# A nanobody at the strand face of a head-tail joining protein

The nanobody covers a surface of its target, a head-tail joining protein, that is built mostly from β-strands. Valine, leucine, methionine and tryptophan side chains lie there among glutamines and charged residues.

Target sequence: MASRFARATARANRVFMDRLTDGTATYTPVSGPALLEVPYQLDLSHEVYDQDQVAMRVATILLPVERVPESRQGDTVALPDRTWRVQQVLEDDGQWRRVWVS

Starting nanobody: EVQLLESGGGEVQPGGSLRLSCAASGFTLGTVNMSWYRQAPGKQREWVSIIFNDGNTFYAESVKGRFTISRDNAKNTLYLQMSSLRAEDTAVYYCARMTIYLVRGKTKIINYWGQGTLVTVKP

This is the structural model for those sequences.
Amino acid sequence: MASRFARATARANRVFMDRLTDGTATYTPVSGPALLEVPYQLDLSHEVYDQDQVAMRVATILLPVERVPESRQGDTVALPDRTWRVQQVLEDDGQWRRVWVS
Amino acid sequence: EVQLLESGGGEVQPGGSLRLSCAASGFTLGTVNMSWYRQAPGKQREWVSIIFNDGNTFYAESVKGRFTISRDNAKNTLYLQMSSLRAEDTAVYYCARMTIYLVRGKTKIINYWGQGTLVTVKP
């Protein structure tokens, strides 16, 4: 039985998906069926840092873990204007996953 | 021992071209992610380009369309073809082996650096 905090977090994530995402995408794993109408947020200039604090600005897509349980190099994310390829998982907090795309 | 040795730097006129090389030893270059970085005088080092282990490439916006990263796995060598060079491209260029980990849901990036090669674009 989900805790009150877990239910509140899930509700907040749903509101974020409905109001703050850039639309829906088709996510296609390298092995398995395409996942349709996946909410996403594209960030073309996400900063990541190495050990020496040298920044890279990279294209990323934020995806809900509920809809995309796993992400692997070679998966694709088809957006309305282009298809992106997943290269690396950058962040995963159990609710949202950010992937570096090229 | 892992070693990266950059070469091919030099002076060039604006609009010109240079090809940088990075000879790798102590590891198989084609199985890892490799990057180019640069550091202009008085500036922080900045990322330029990456070639992933699967051969896909990505570029910093400032060099997109002018620079091309590539590799020759038989020679264990990484390349950066630079064209349409501008004064702001003047920098020491560094080759890097880039390892990306995910630790507790957060990215950790570790670069192993070469010694650098100087590119000067004359005014």

All structures and binding effects described here are computed, not measured. Numbering runs sequentially along each chain, without an antibody scheme, and residues belong to the nanobody unless assigned to the target. Each variant is compared with its parent, the best design so far.

## Aspartate 54 to tyrosine and isoleucine 100 to threonine

Predicted binding is much weaker, and no reliable complex emerges. In the parent, Asp54 in CDR2 hydrogen-bonds to target Gln73, while Ile100 in CDR3 rests against target Gln88 and Trp100. Added bulk at the first site or polarity at the second could be responsible.

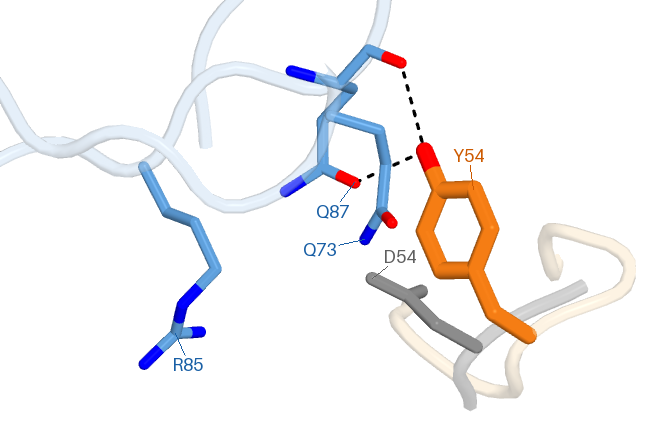
Aspartate 54 to tyrosine near target Gln73, Arg85 and Gln87, with the old side chain gray, the new orange and target residues blue. Throughout, dashed lines are the polar contacts of just the one model drawn; the discussion ignores those that don't recur across predictions.

## Lysine 106 to isoleucine

This CDR3 swap is predicted to be tolerated, without advantage, and is not kept. Either side chain only grazes target Leu90, which may explain the indifference.

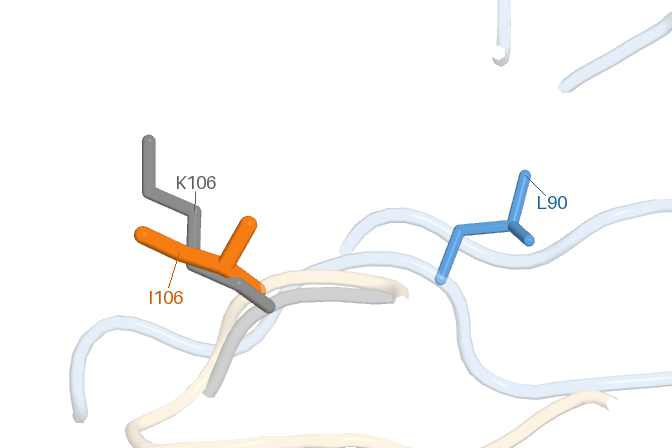
Lysine 106 to isoleucine beside target Leu90.

## Phenylalanine 52 to glutamate, lysine 106 to glycine and isoleucine 109 to asparagine

Together these swaps are predicted to be severely damaging, and the binder cannot be placed with confidence. The parent's Phe52 covers target Gln87 and Trp100, and its Ile109 meets target Val48, Tyr49 and Asp50. Making both polar probably sacrifices that packing.

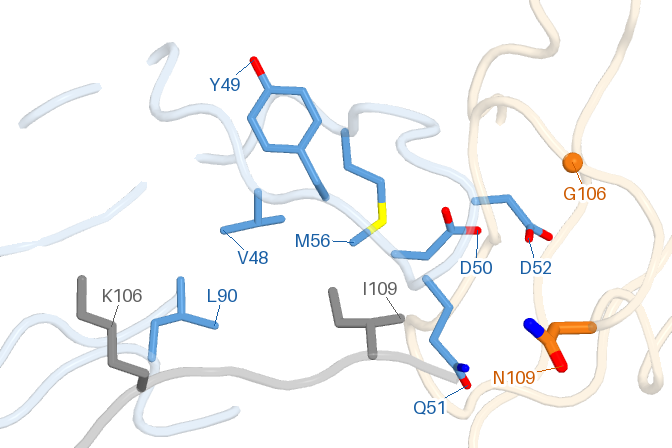
Isoleucine 109 to asparagine and lysine 106 to glycine, overlaid on the parent's pose near target Val48, Asp50 and Leu90.

## Aspartate 54 to isoleucine

Predicted binding is much weaker, with no dependable pose. Isoleucine cannot reproduce the side-chain hydrogen bond to target Gln73, suggesting that this site needs a polar partner.

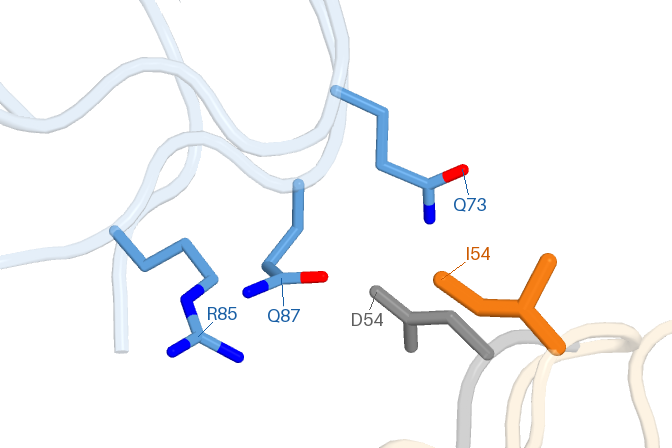
Aspartate 54 to isoleucine near target Gln73, Arg85 and Gln87.

## Isoleucine 109 to histidine, isoleucine 110 to threonine and asparagine 111 to lysine

This CDR3 combination is predicted to be very damaging and leaves the pose unresolved. In the parent, Ile109 forms a backbone hydrogen bond with target Gln51, Ile110 brushes the same residue, and Asn111 hydrogen-bonds to target Asp50. No single swap can be blamed.

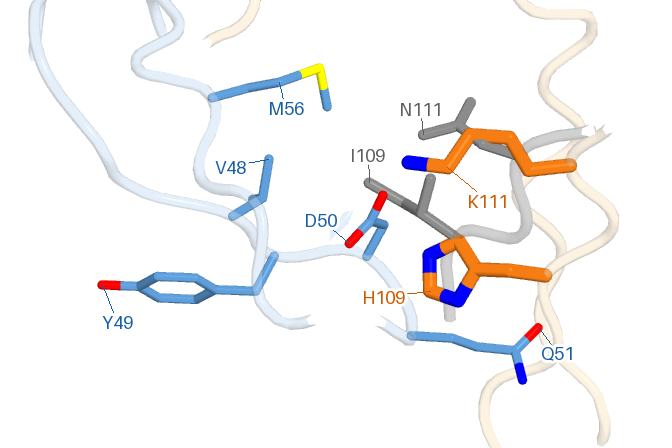
Isoleucine 109 to histidine and asparagine 111 to lysine, overlaid on the parent's pose near target Asp50 and Gln51.

## Phenylalanine 52 to leucine

Leucine gives weaker predicted binding and an uncertain pose. Although hydrophobic, it lacks the flat ring that lies against target Gln87 and Trp100, so shape appears to matter.

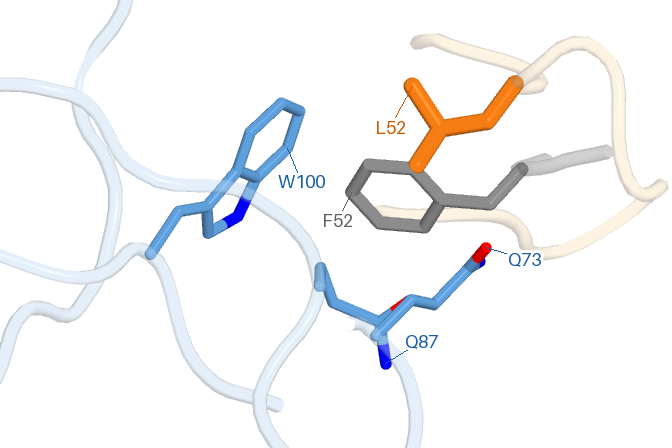
Phenylalanine 52 to leucine beside target Gln87 and Trp100.

## Aspartate 54 to asparagine, threonine 57 to leucine and isoleucine 100 to leucine

Predicted binding is weaker. Asn54 touches target Gln73 without the former hydrogen bond, and position 57 remains peripheral. Leu100 keeps its predecessor's partners, but Leu102 loses target Val89 and Leu90, perhaps through a shift in CDR3.

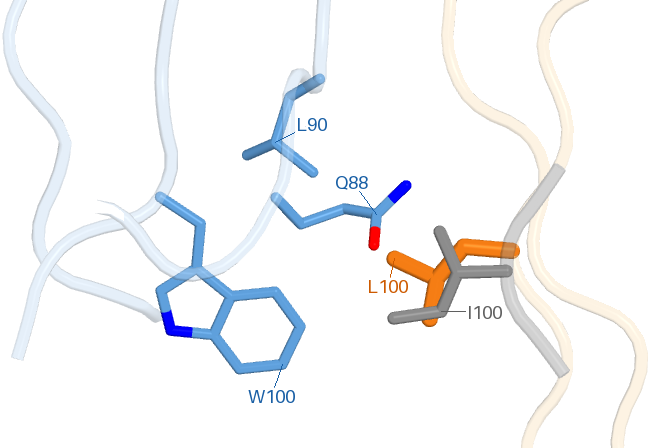
Isoleucine 100 to leucine near target Gln88, Leu90 and Trp100.

## Asparagine 53 to glutamate, phenylalanine 58 to asparagine and isoleucine 100 to tryptophan

Predicted binding is essentially unchanged, so the parent stays. Glu53 loses the hydrogen bond to target Gln73, Asn58 retains only target Ser102, and Asp54 and Leu102 lose packing. The new tryptophan still meets target Gln88 and Trp100, while framework Trp47 gains target Arg57 and Val58, possibly compensating.

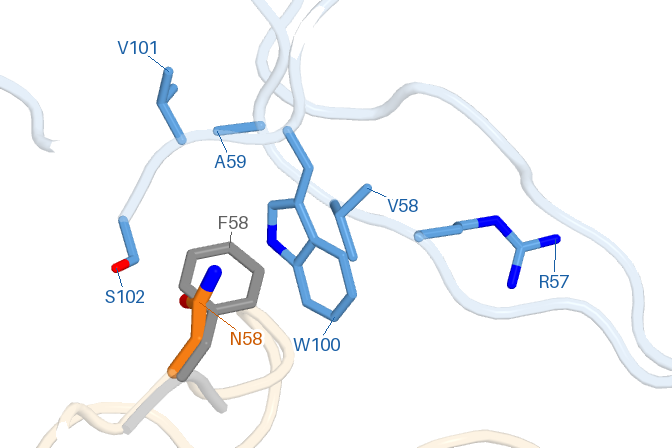
Phenylalanine 58 to asparagine near target Val58, Trp100 and Ser102.

## Leucine 102 to tyrosine and threonine 107 to proline

The pair is predicted to be damaging. Tyr102 only skims target Leu90, where leucine packed. Proline, lacking both an amide hydrogen and a hydroxyl, loses threonine's hydrogen bonds to that residue. The backbone bond from Gly105 to target Asp92 also disappears, suggesting disrupted strand pairing.

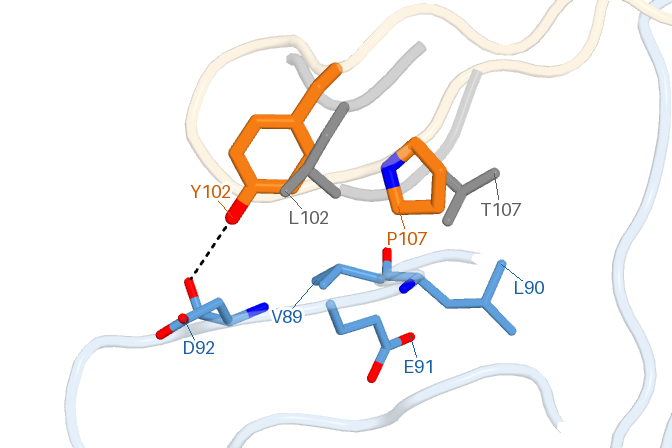
Leucine 102 to tyrosine and threonine 107 to proline along target Val89 through Asp92.

## Phenylalanine 52 to leucine, threonine 107 to valine and isoleucine 109 to methionine

Predicted binding is far weaker, with no trustworthy pose. The replaced residues contact target Trp100, Leu90 and Val48, respectively, among others. Leu52 alone is less damaging in the predictions, so the accompanying swaps may add to its cost.

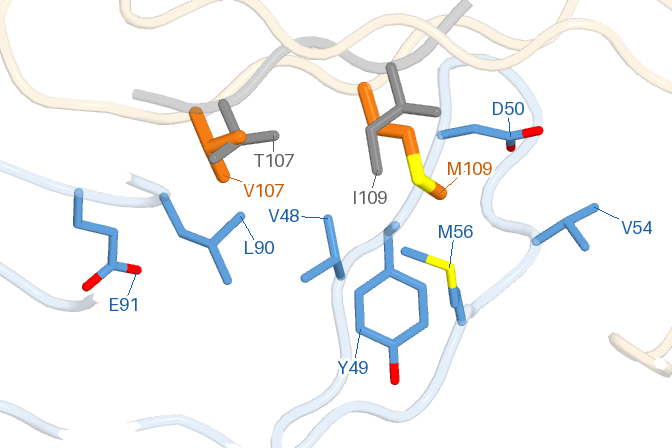
Isoleucine 109 to methionine and threonine 107 to valine near target Val48, Asp50 and Leu90.

## Asparagine 56 to glycine, phenylalanine 58 to tryptophan and isoleucine 100 to valine

These swaps are predicted to be advantageous, and the variant becomes the parent. Trp58, whose ring carries a hydrogen-bond donor, bonds to the backbone of target Arg57 and trades target Trp100 for target Trp84. Gly56 gives up packing against target Arg85 and Gln87, and Val100 keeps only target Gln88. Asp54 switches its hydrogen bond to target Gln87, and framework Tyr37 gains one to target Asp50. The individual contributions cannot be separated here.

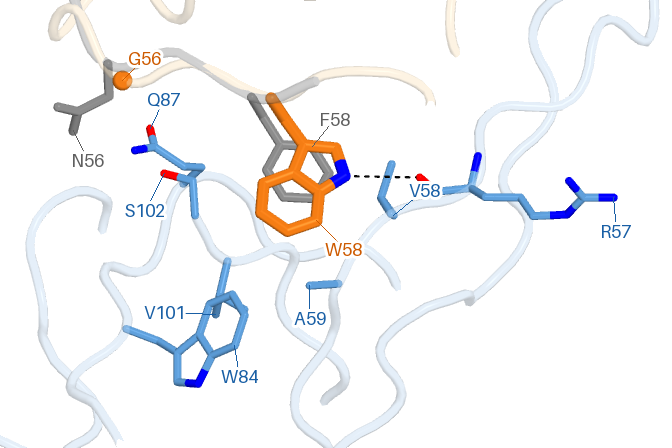
Phenylalanine 58 to tryptophan and asparagine 56 to glycine near target Arg57, Trp84 and Gln87.

## Phenylalanine 52 to glutamate and asparagine 53 to aspartate

Much weaker binding is predicted, and the complex is poorly defined. The parent's Phe52 lies against target Trp100, and Asn53 hydrogen-bonds to target Gln73. Losing the ring and burying adjacent carboxylates are plausible costs.

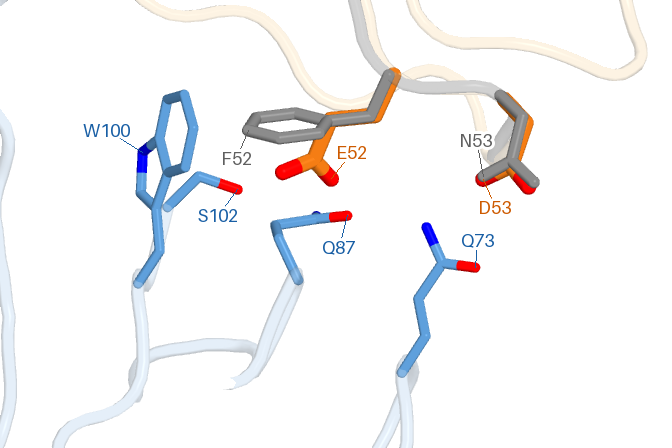
Phenylalanine 52 to glutamate and asparagine 53 to aspartate, overlaid on the parent's pose near target Gln73 and Trp100.

## Valine 100 to isoleucine

Predicted binding is much stronger, and this reversion is carried forward. One carbon larger, isoleucine reaches target Trp100 as well as target Gln88, while Leu102 regains target Leu90. Fuller hydrophobic packing is the likely reason.

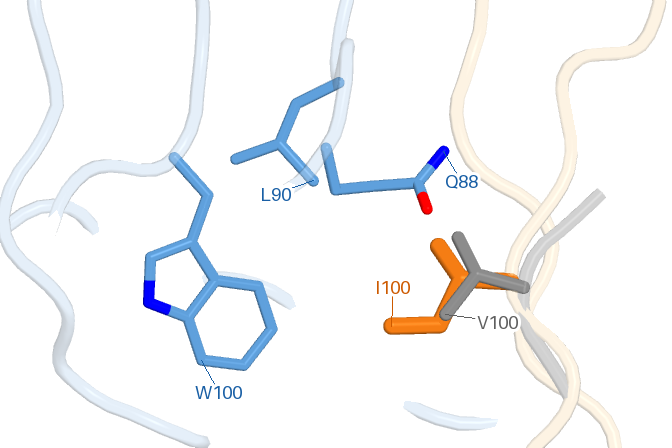
Valine 100 to isoleucine near target Gln88, Leu90 and Trp100.

## Aspartate 54 to asparagine and threonine 107 to valine

The pair is predicted to be advantageous and joins the parent. Asn54 keeps its contacts with target Gln73 and Gln87 but loses a salt bridge to target Arg85. Val107 preserves packing and backbone pairing with target Leu90, without the hydroxyl's hydrogen bond. Ile100 also slips away from target Trp100, so the contacts do not explain the gain.

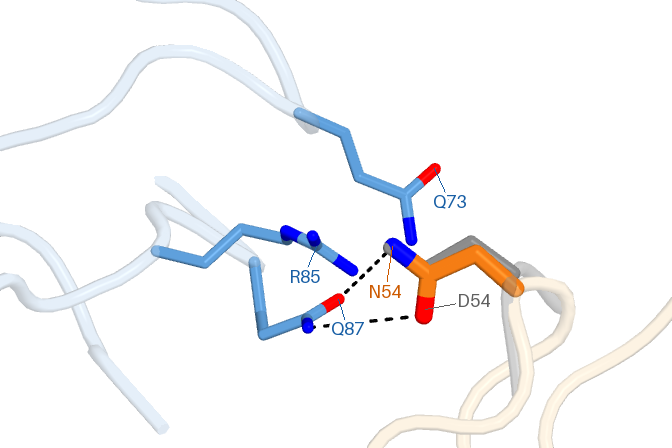
Aspartate 54 to asparagine near target Gln73, Arg85 and Gln87.

## Tryptophan 58 to phenylalanine and valine 107 to threonine

This double reversion is predicted to be neutral and is not adopted. Phe58 loses the hydrogen bond to target Arg57 but touches target Trp100, and Thr107 restores its extra bond to target Leu90. These changes may offset one another.

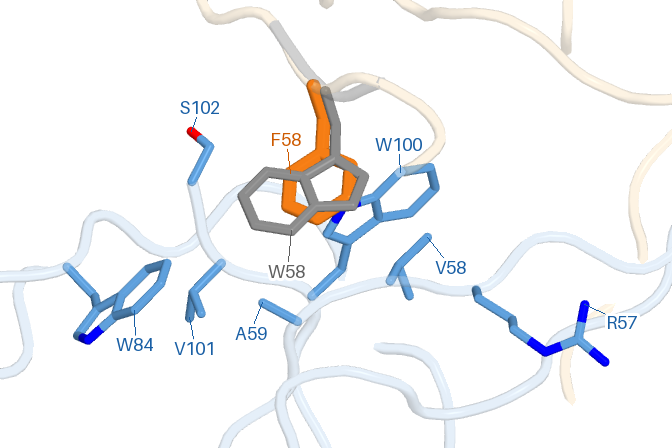
Tryptophan 58 to phenylalanine near target Arg57, Trp84 and Trp100.

## Tryptophan 58 to glutamate

Predicted binding is weaker. Glu58 hydrogen-bonds to target Ala59 and Trp100 but gives up target Arg57, Trp84 and Ser102. The new bonds may not repay the cost of stripping water from a charge beside target Val58.

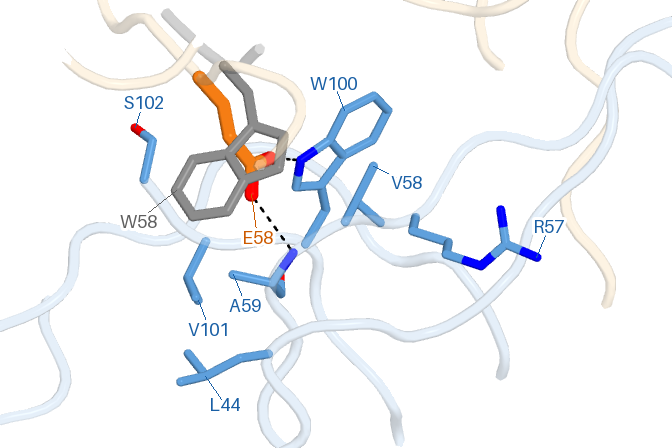
Tryptophan 58 to glutamate near target Val58, Ala59 and Trp100.

## Tryptophan 58 to glycine

Glycine is predicted to be tolerated, with no gain, and the parent stands. Position 58 loses all lasting contact, while Trp47 reaches target Val58, Ile100 regains target Trp100, and Lys106 forms a salt bridge with target Glu91. The large ring thus appears dispensable.

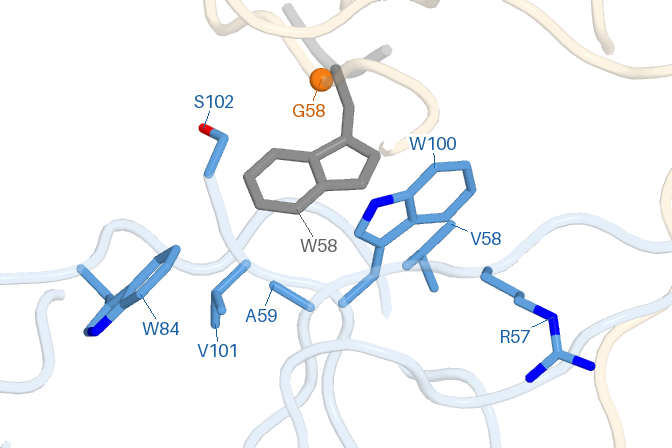
Tryptophan 58 to glycine near target Val58, Trp84 and Trp100.

## Tryptophan 58 to isoleucine

This swap is predicted to be damaging. Ile58 touches only target Trp100 and Ser102, and Met98 loses target Met56. Since glycine is tolerated, an awkward fit of the branched side chain is likelier than a simple loss of packing.

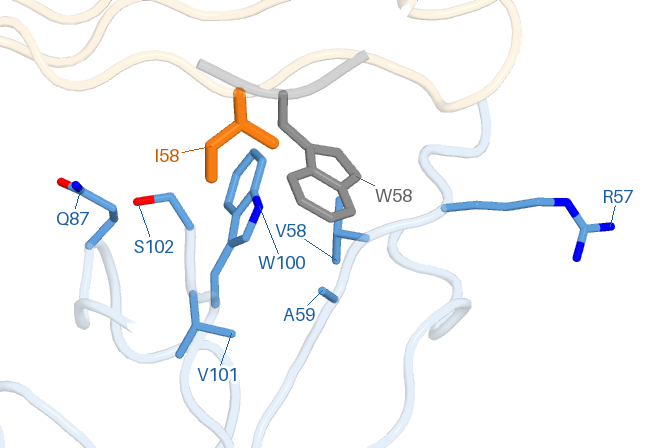
Tryptophan 58 to isoleucine near target Val58, Trp100 and Ser102.

## Leucine 102 to arginine and valine 107 to glycine

Predicted binding is far weaker. Arg102 still lies against target Val89 and Leu90 and adds target Glu91. Gly107 keeps the backbone bond to target Leu90 but loses the packing. Reduced hydrophobic cover or a more flexible loop could account for the decline.

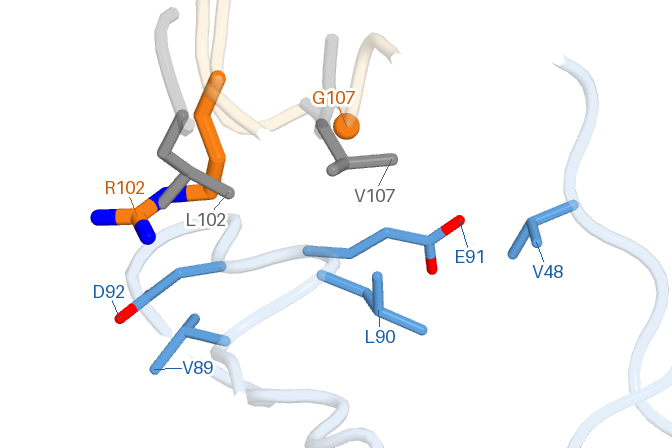
Leucine 102 to arginine and valine 107 to glycine near target Val89, Leu90 and Glu91.

## The final design and what the target favors

The best design carries aspartate 54 to asparagine, asparagine 56 to glycine, phenylalanine 58 to tryptophan and threonine 107 to valine. Its predicted binding is much stronger than the starting nanobody's, and its interface is modelled with confidence.

Final nanobody: EVQLLESGGGEVQPGGSLRLSCAASGFTLGTVNMSWYRQAPGKQREWVSIIFNNGGTWYAESVKGRFTISRDNAKNTLYLQMSSLRAEDTAVYYCARMTIYLVRGKVKIINYWGQGTLVTVKP

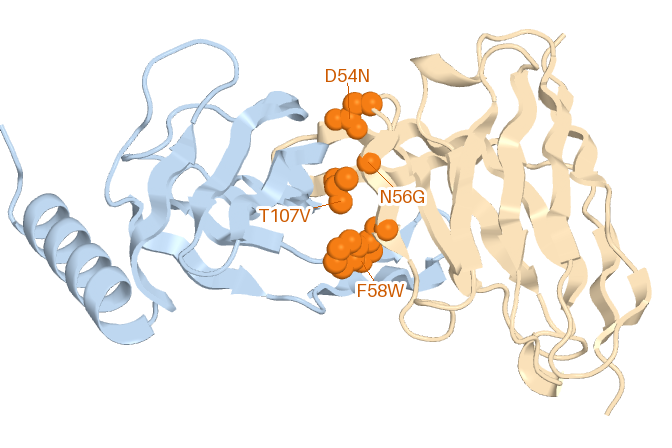
The final complex, with the target pale blue, the binder pale orange and side chains that differ from the start as orange spheres.

The predictions favor hydrophobic cover around target Gln87, Gln88 and Trp100, with aromatic Phe52 preferred to leucine and Ile100 to valine. Beside target Gln73 and Gln87, position 54 is best small and polar. CDR3 pairs its backbone with target Leu90, Asp92 and Gln51, supported by Leu102, valine or threonine at 107, and Ile109, although these preferences rest on combined swaps. Position 58 accommodates an aromatic ring or glycine.

The predictions disfavor isoleucine at 54 and glutamate or isoleucine at 58. They also disfavor combinations that put charge at 52 or 102, polar groups at 109, or proline or glycine at 107.